# Nanobody variants against an Enterococcus JAB domain protein

Target, the RadC-like JAB domain-containing protein from Enterococcus: MKSADMLTALSTNASDNDPEGIFYMHNSQLLAFTGIRIDSTNNLVLYRENKKPNLTMKEFLTTLMKNKKLALMYLSGAESQNIYGFRMENRKIII

Starting nanobody, numbered sequentially: DVQLQASGGGSVQAGGSLRLSCVASQNISDSDYLGWYRQVPGSQRERVALIGDDKIKYAGSVEGRFTISRDNAKNSIYLQMNNLKPEDSAVYYCRAIVHGFYWGQGTQVTVSS

Folding the sequences together gives this model.
Amino acid sequence: MKSADMLTALSTNASDNDPEGIFYMHNSQLLAFTGIRIDSTNNLVLYRENKKPNLTMKEFLTTLMKNKKLALMYLSGAESQNIYGFRMENRKIII
Amino acid sequence: DVQLQASGGGSVQAGGSLRLSCVASQNISDSDYLGWYRQVPGSQRERVALIGDDKIKYAGSVEGRFTISRDNAKNSIYLQMNNLKPEDSAVYYCRAIVHGFYWGQGTQVTVSS
Repeated sequence: MKSADMLTALSTNASDNDPEGIFYMHNSQLLAFTGIRIDSTNNLVLYRENKKPNLTMKEFLTTLMKNKKLALMYLSGAESQNIYGFRMENRKIII
Repeated sequence: DVQLQASGGGSVQAGGSLRLSCVASQNISDSDYLGWYRQVPGSQRERVALIGDDKIKYAGSVEGRFTISRDNAKNSIYLQMNNLKPEDSAVYYCRAIVHGFYWGQGTQVTVSS
């Protein structure tokens, strides 16, 4: 999905409780992303580094707003994965 | 932090019109995501109208009757509500997505049959 599509989807979610982070499932564990960067193919990529603080919603939203036309992806191991949607659970955005 | 101040609510007969306004405490730009939401007691908030990334979206129940607009020079967004129905009665909230999620305080809309 494009970064603009993520922003639209987040704006459509009308929950009283604003999201507090962005996460993915790994071996039945919910893990936070810790960073976002532009890769060599000009995509935005969410990633996790152990012992790093969680990516803040401020940094996430600011990066999406600056890069609305870029595809948003995430790293799972060594490979970038497409993001097709998310669910909301306990104020968490879960890819 | 962005502060949002909503106004323009009130009581009106069915078939009537109201115009809601929301003023932001800092500059809004064409890149920002701005919207109107409403809530009836005991229910979750629902999106009524959204403007962002050159797109406008409406809830199906208000399409053709409500119009969202913005005036970046006045840091304002508006909701023109025409042909109001009793089921439009709710507390209306404006919202901005900028570098965070920001909500205005509600303004009550009451539509009498």

All structures and binding outcomes here are a prediction model's estimates, not measurements.

## K57Q and I97Y

Q: Is any binding penalty predicted from K57Q and I97Y?

A: Yes, a penalty against the starting design, which remains the reference (the best so far). Binder Lys57 in CDR2 rests on target Thr8, and Ile97 in CDR3 on Ser11, Leu61 and Met65. The variant cannot be placed confidently; tyrosine may be too bulky for that largely nonpolar patch.

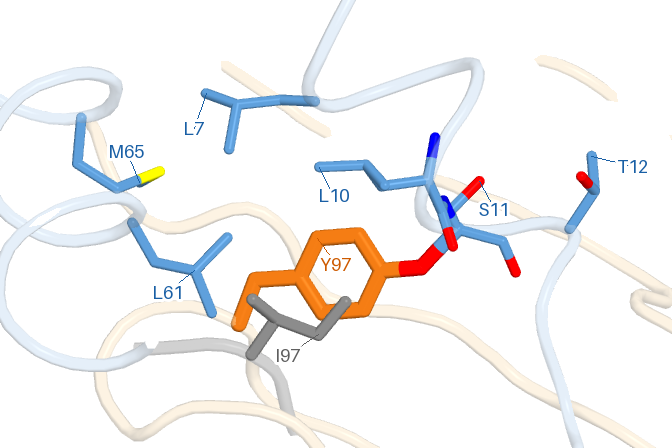
I97Y, old side chain gray and new orange, with target Ser11, Leu61 and Met65 in blue. The close-ups each come from a single predicted structure, whose polar contacts are dashed; the text follows the consensus of the predictions, so the two can differ.

## I97H and G100M

Q: Should I expect I97H and G100M to boost binding?

A: No, expect a steep decline. Histidine makes the binder's Ile97 contact more polar, while methionine adds bulk where Gly100 grazes target Leu61. Either could explain why no reliable pose emerges.

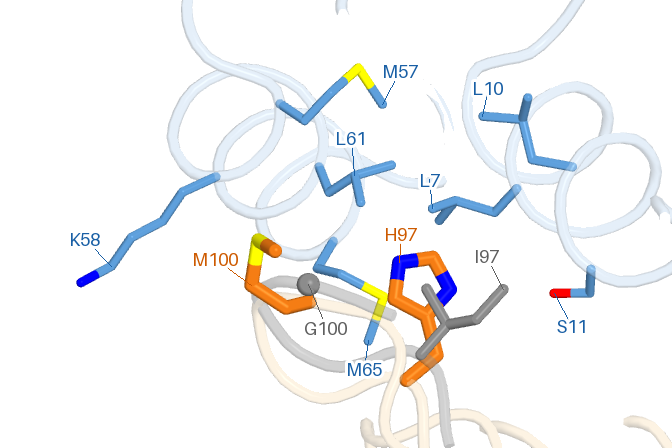
I97H and G100M near target Ser11, Leu61 and Met65.

## L50E and H99Y

Q: How would predicted binding shift with L50E and H99Y?

A: It would likely weaken greatly, with no dependable pose. Binder Leu50 in CDR2 lies against target Ser11, where glutamate might bury a charge. Tyrosine enlarges His99, which only skims the target's Met57–Thr62 stretch.

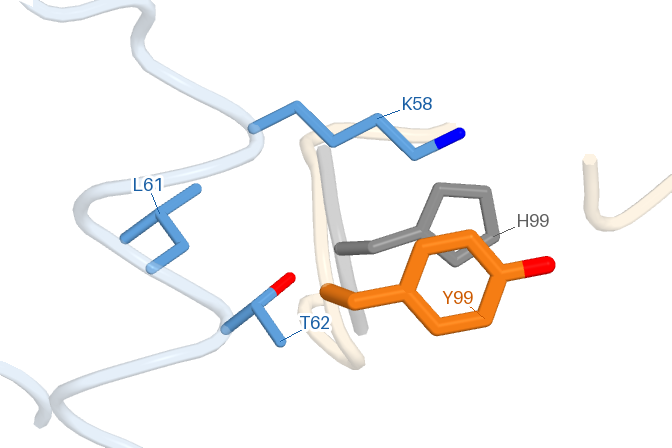
H99Y near target Lys58, Leu61 and Thr62.

## S29T and K57H

Q: Good or bad for predicted binding: S29T and K57H?

A: Good, and this variant becomes the reference. Binder position 29 in CDR1 makes no lasting contact either way, and His57 sits on target Thr8 as lysine did. Binder Arg47 moves from Thr12 to Thr8's backbone, Leu50 reaches Thr8 and Tyr33 reaches Lys68, while Trp103 loses its hydrogen bond to Asp18. Closer seating around Thr8 may help, but neither change is tested alone.

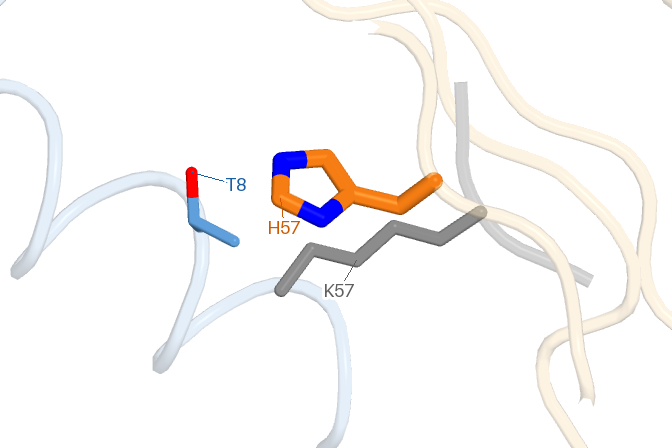
K57H beside target Thr8.

## G52R and H57K

Q: In the prediction, do G52R and H57K help or hurt?

A: They hurt. Binder Gly52 in CDR2 has a backbone hydrogen bond to target Lys68; arginine loses it and merely brushes Ala4 and Thr8. Binder Lys57 and Leu50 loosen from Thr8, losses that seem to outweigh a new salt bridge from Asp53 to Lys68.

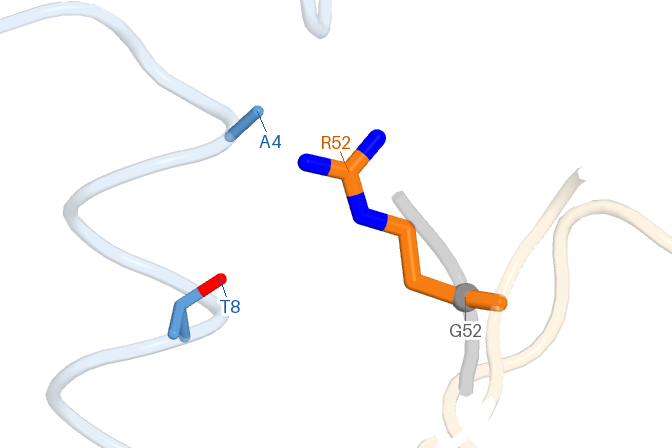
G52R near target Ala4 and Thr8.

## D32M and Y33W

Q: Would the D32M and Y33W variant be predicted to bind more weakly than the reference, or more strongly?

A: Much more weakly, and its placement is uncertain. In CDR1, Tyr33 hydrogen-bonds to the backbone of target Ala4 and covers Leu7, Thr8, Met65 and Lys68. Tryptophan lacks the hydroxyl and may not fit. Methionine also removes binder Asp32's negative charge near Lys68.

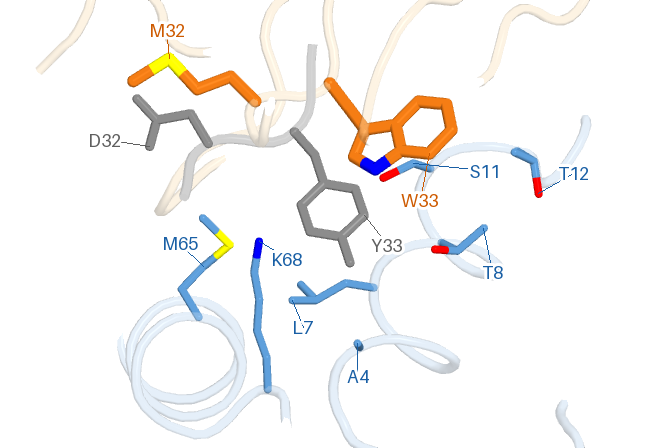
Y33W and D32M near target Ala4, Leu7, Thr8, Met65 and Lys68.

## R95T and H99Q

Q: Do R95T and H99Q carry a predicted binding penalty?

A: Yes, a heavy one, with no trustworthy pose. In CDR3, Arg95 hydrogen-bonds to the backbone of target Ser11 and Asn13, probably beyond threonine's reach. Glutamine also replaces the His99 ring that leans on target Lys58.

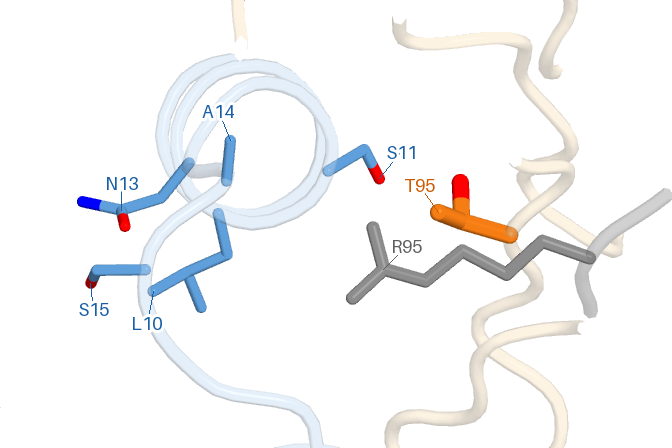
R95T near target Ser11, Asn13 and Ala14.

## Y33E and R95N

Q: Should I expect a boost from Y33E and R95N?

A: No, expect binding to fall sharply. Glutamate swaps binder Tyr33's ring for a charge beside nonpolar target Leu7 and Met65, and asparagine is probably too short for Arg95's backbone bonds. These are inferences, since the pose is unresolved.

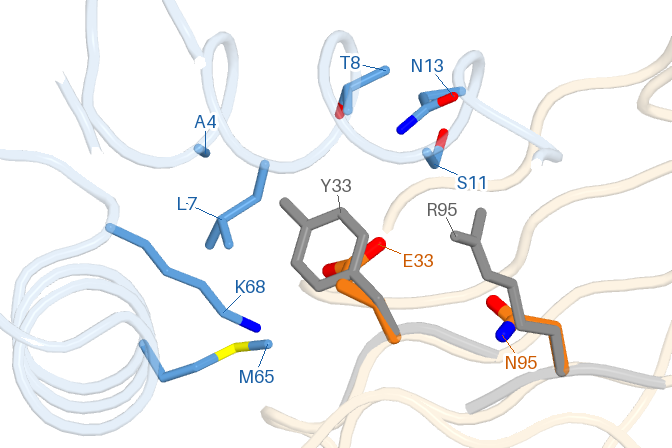
Y33E and R95N, overlaid on the reference pose, near target Leu7, Ser11, Asn13 and Met65.

## G52Y and V98S

Q: How would modelled binding shift if the binder took on G52Y and V98S?

A: It would probably strengthen, so both changes join the reference. Binder Tyr52 trades glycine's bond to target Lys68 for a hydrogen bond to Thr8, which Arg47, Leu50 and His57 release. Binder Asp53 now pairs with Lys68, and Trp103 regains Asp18. Position 98 in CDR3 stays marginal to target Leu61 and Met65. The new polar links may explain the gain, though the changes share the credit.

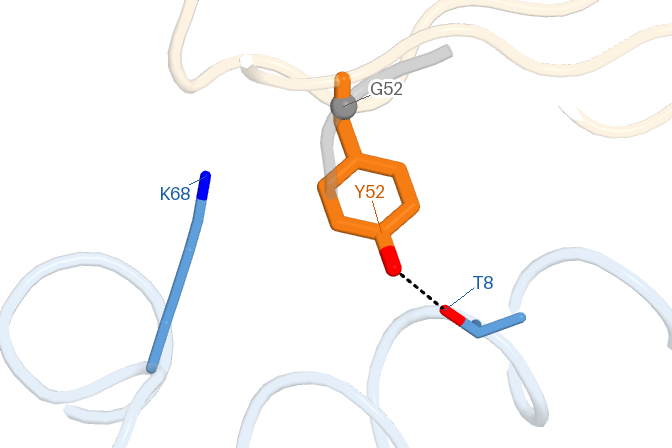
G52Y near target Thr8 and Lys68.

## S31D and R95Q

Q: Are S31D and R95Q good or bad for computed binding?

A: Very bad. In CDR1, Asp31 keeps serine's backbone bond to target Lys68. Binder Gln95, however, loses arginine's bonds to Ser11 and Asn13 and the salt bridge it makes with Asp18 in this reference. That is the likelier cause, as glutamine is shorter and uncharged.

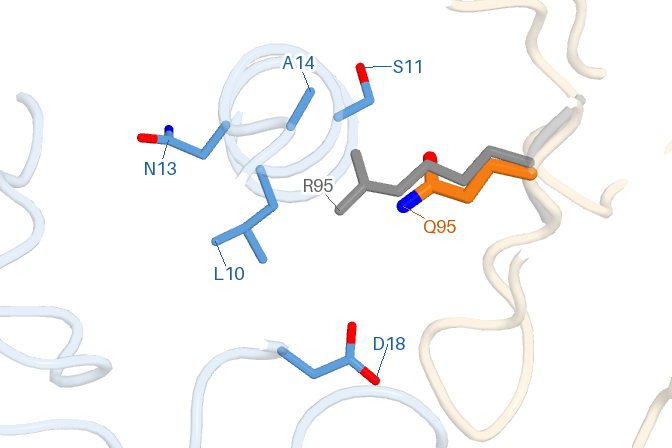
R95Q near target Ser11, Asn13 and Asp18.

## Y33P and S98I

Q: Do Y33P and S98I help or hurt predicted binding?

A: They hurt badly, leaving no clear pose. Proline lacks binder Tyr33's reach across target Leu7 and Met65 and may distort CDR1. Isoleucine adds bulk where Ser98 hardly meets the target.

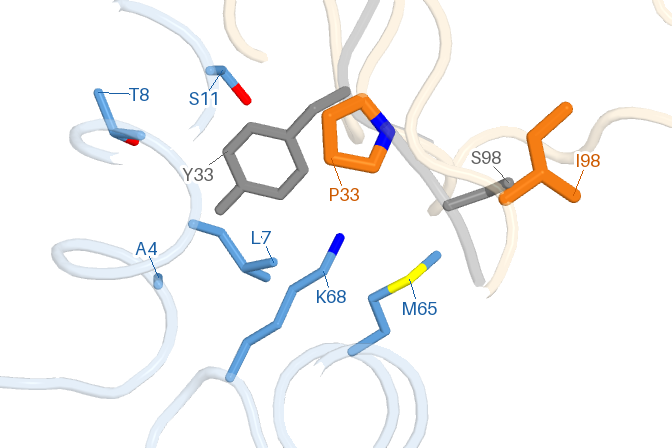
Y33P and S98I near target Ala4, Leu7, Met65 and Lys68.

## H57K and S98V

Q: With H57K and S98V, is modelled binding weaker than the reference's, or stronger?

A: Weaker, most likely. Both restore starting residues. Binder Lys57 touches target Thr8 where histidine had no steady contact, Val98 stays peripheral like serine, and Ile97 gains Leu61 and Met65. These added contacts do not explain the decline.

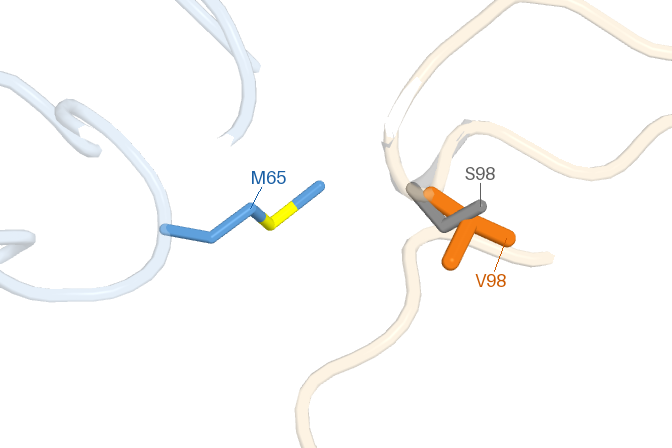
S98V beside target Met65.

## Y33I and Y52N

Q: Any predicted binding penalty from Y33I and Y52N?

A: None to speak of, and no bonus either, so the reference stays. Binder Ile33 keeps only target Leu7 and Met65. Asn52 retains the hydrogen bond to Thr8 and adds bonds to Lys68 and Ala4's backbone, apparently covering for Tyr33. Binder Leu50 and His57 return to Thr8, while Arg95 and Trp103 lose their polar links to Asp18.

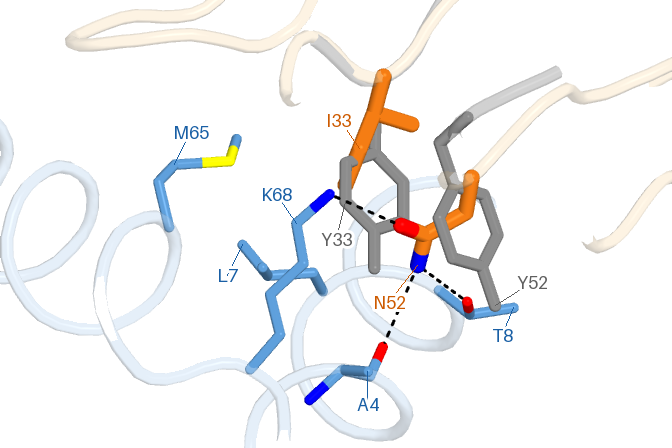
Y33I and Y52N near target Ala4, Leu7, Thr8, Met65 and Lys68.

## Y52Q and S98W

Q: Should I expect Y52Q and S98W to improve binding?

A: No, expect a large drop. Binder Gln52 loses the hydrogen bond to target Thr8 and only grazes Lys68, which Tyr33 and Asp53 release. Trp98 makes little more contact than serine. Losing these polar links probably outweighs new contacts with target Ser11, Thr12 and Asp16.

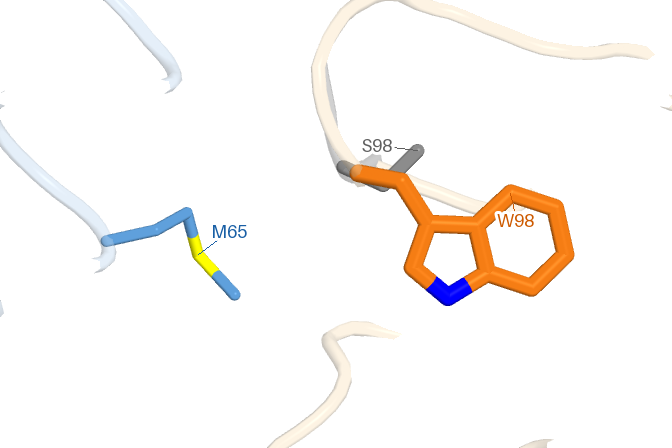
S98W beside target Met65.

## Y33H and S98M

Q: Which way would Y33H and S98M move predicted binding?

A: It would likely weaken. Of binder Tyr33's partners, histidine keeps only target Leu7, perhaps because it is shorter and more polar. Met98, like serine, stays on the fringe of target Leu61 and Met65.

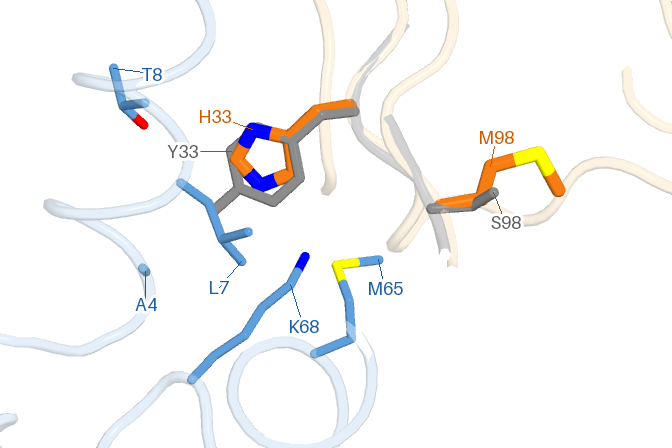
Y33H and S98M near target Ala4, Leu7, Thr8, Met65 and Lys68.

## L50I and Y52R

Q: Good or bad for modelled binding: L50I and Y52R?

A: Very bad. Binder Ile50 loses most of leucine's contact with target Ser11. Arg52 gives up the Thr8 hydrogen bond and brings a positive charge close to target Lys68, and binder Asp53's salt bridge disappears. Repulsion plausibly contributes.

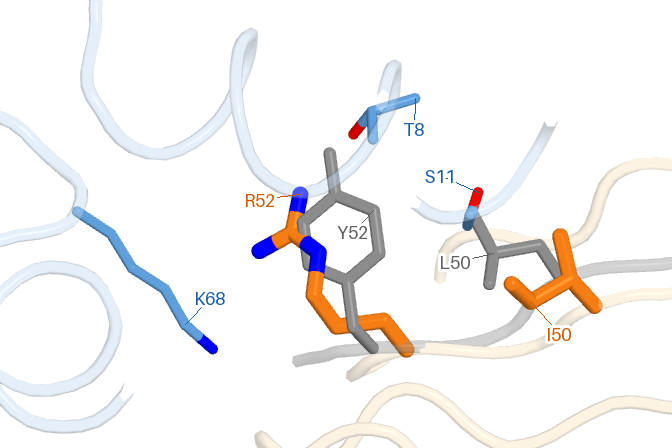
Y52R and L50I near target Thr8, Ser11 and Lys68.

## What this target wants

The best design carries S29T, G52Y, K57H and V98S. It is predicted to bind far better than the start, with moderate confidence in its interface.

Final sequence: DVQLQASGGGSVQAGGSLRLSCVASQNITDSDYLGWYRQVPGSQRERVALIYDDKIHYAGSVEGRFTISRDNAKNSIYLQMNNLKPEDSAVYYCRAISHGFYWGQGTQVTVSS

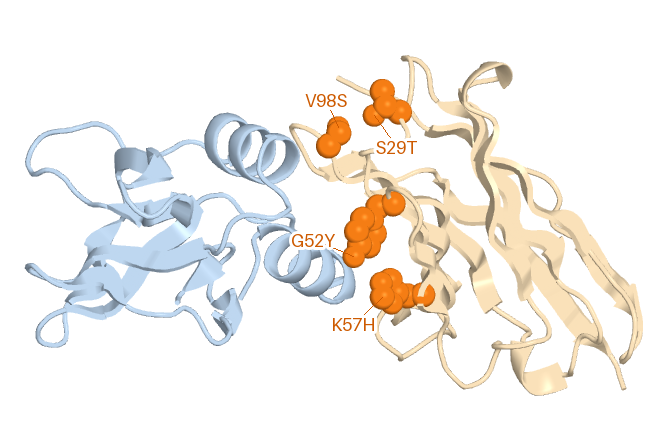
The final complex, target pale blue and binder pale orange, with changed side chains as orange spheres.

The predictions favor a long, positive arginine at binder position 95, reaching target Asp18 and the backbone of Ser11 and Asn13. At 33 they favor tyrosine, covering target Leu7 and Met65 while bonding to Ala4; isoleucine holds level when paired with Asn52. At 52 they favor a neutral hydrogen-bond partner for target Thr8, with neighboring Asp53 meeting Lys68.

The favored design also keeps nonpolar Leu50 and Ile97 against target Ser11, along with His57 and Ser98, whose value contacts do not explain. Binder Tyr37, Phe101 and Trp103 supply aromatic contacts around target Ala14 and Asp18 but are never varied.

The predictions disfavor shortening Arg95, placing arginine or glutamine at 52, putting tryptophan, glutamate, proline or histidine at 33, and adding rings at 97 or bulk at 98. Every change comes paired with another, so each single-position lesson remains an inference.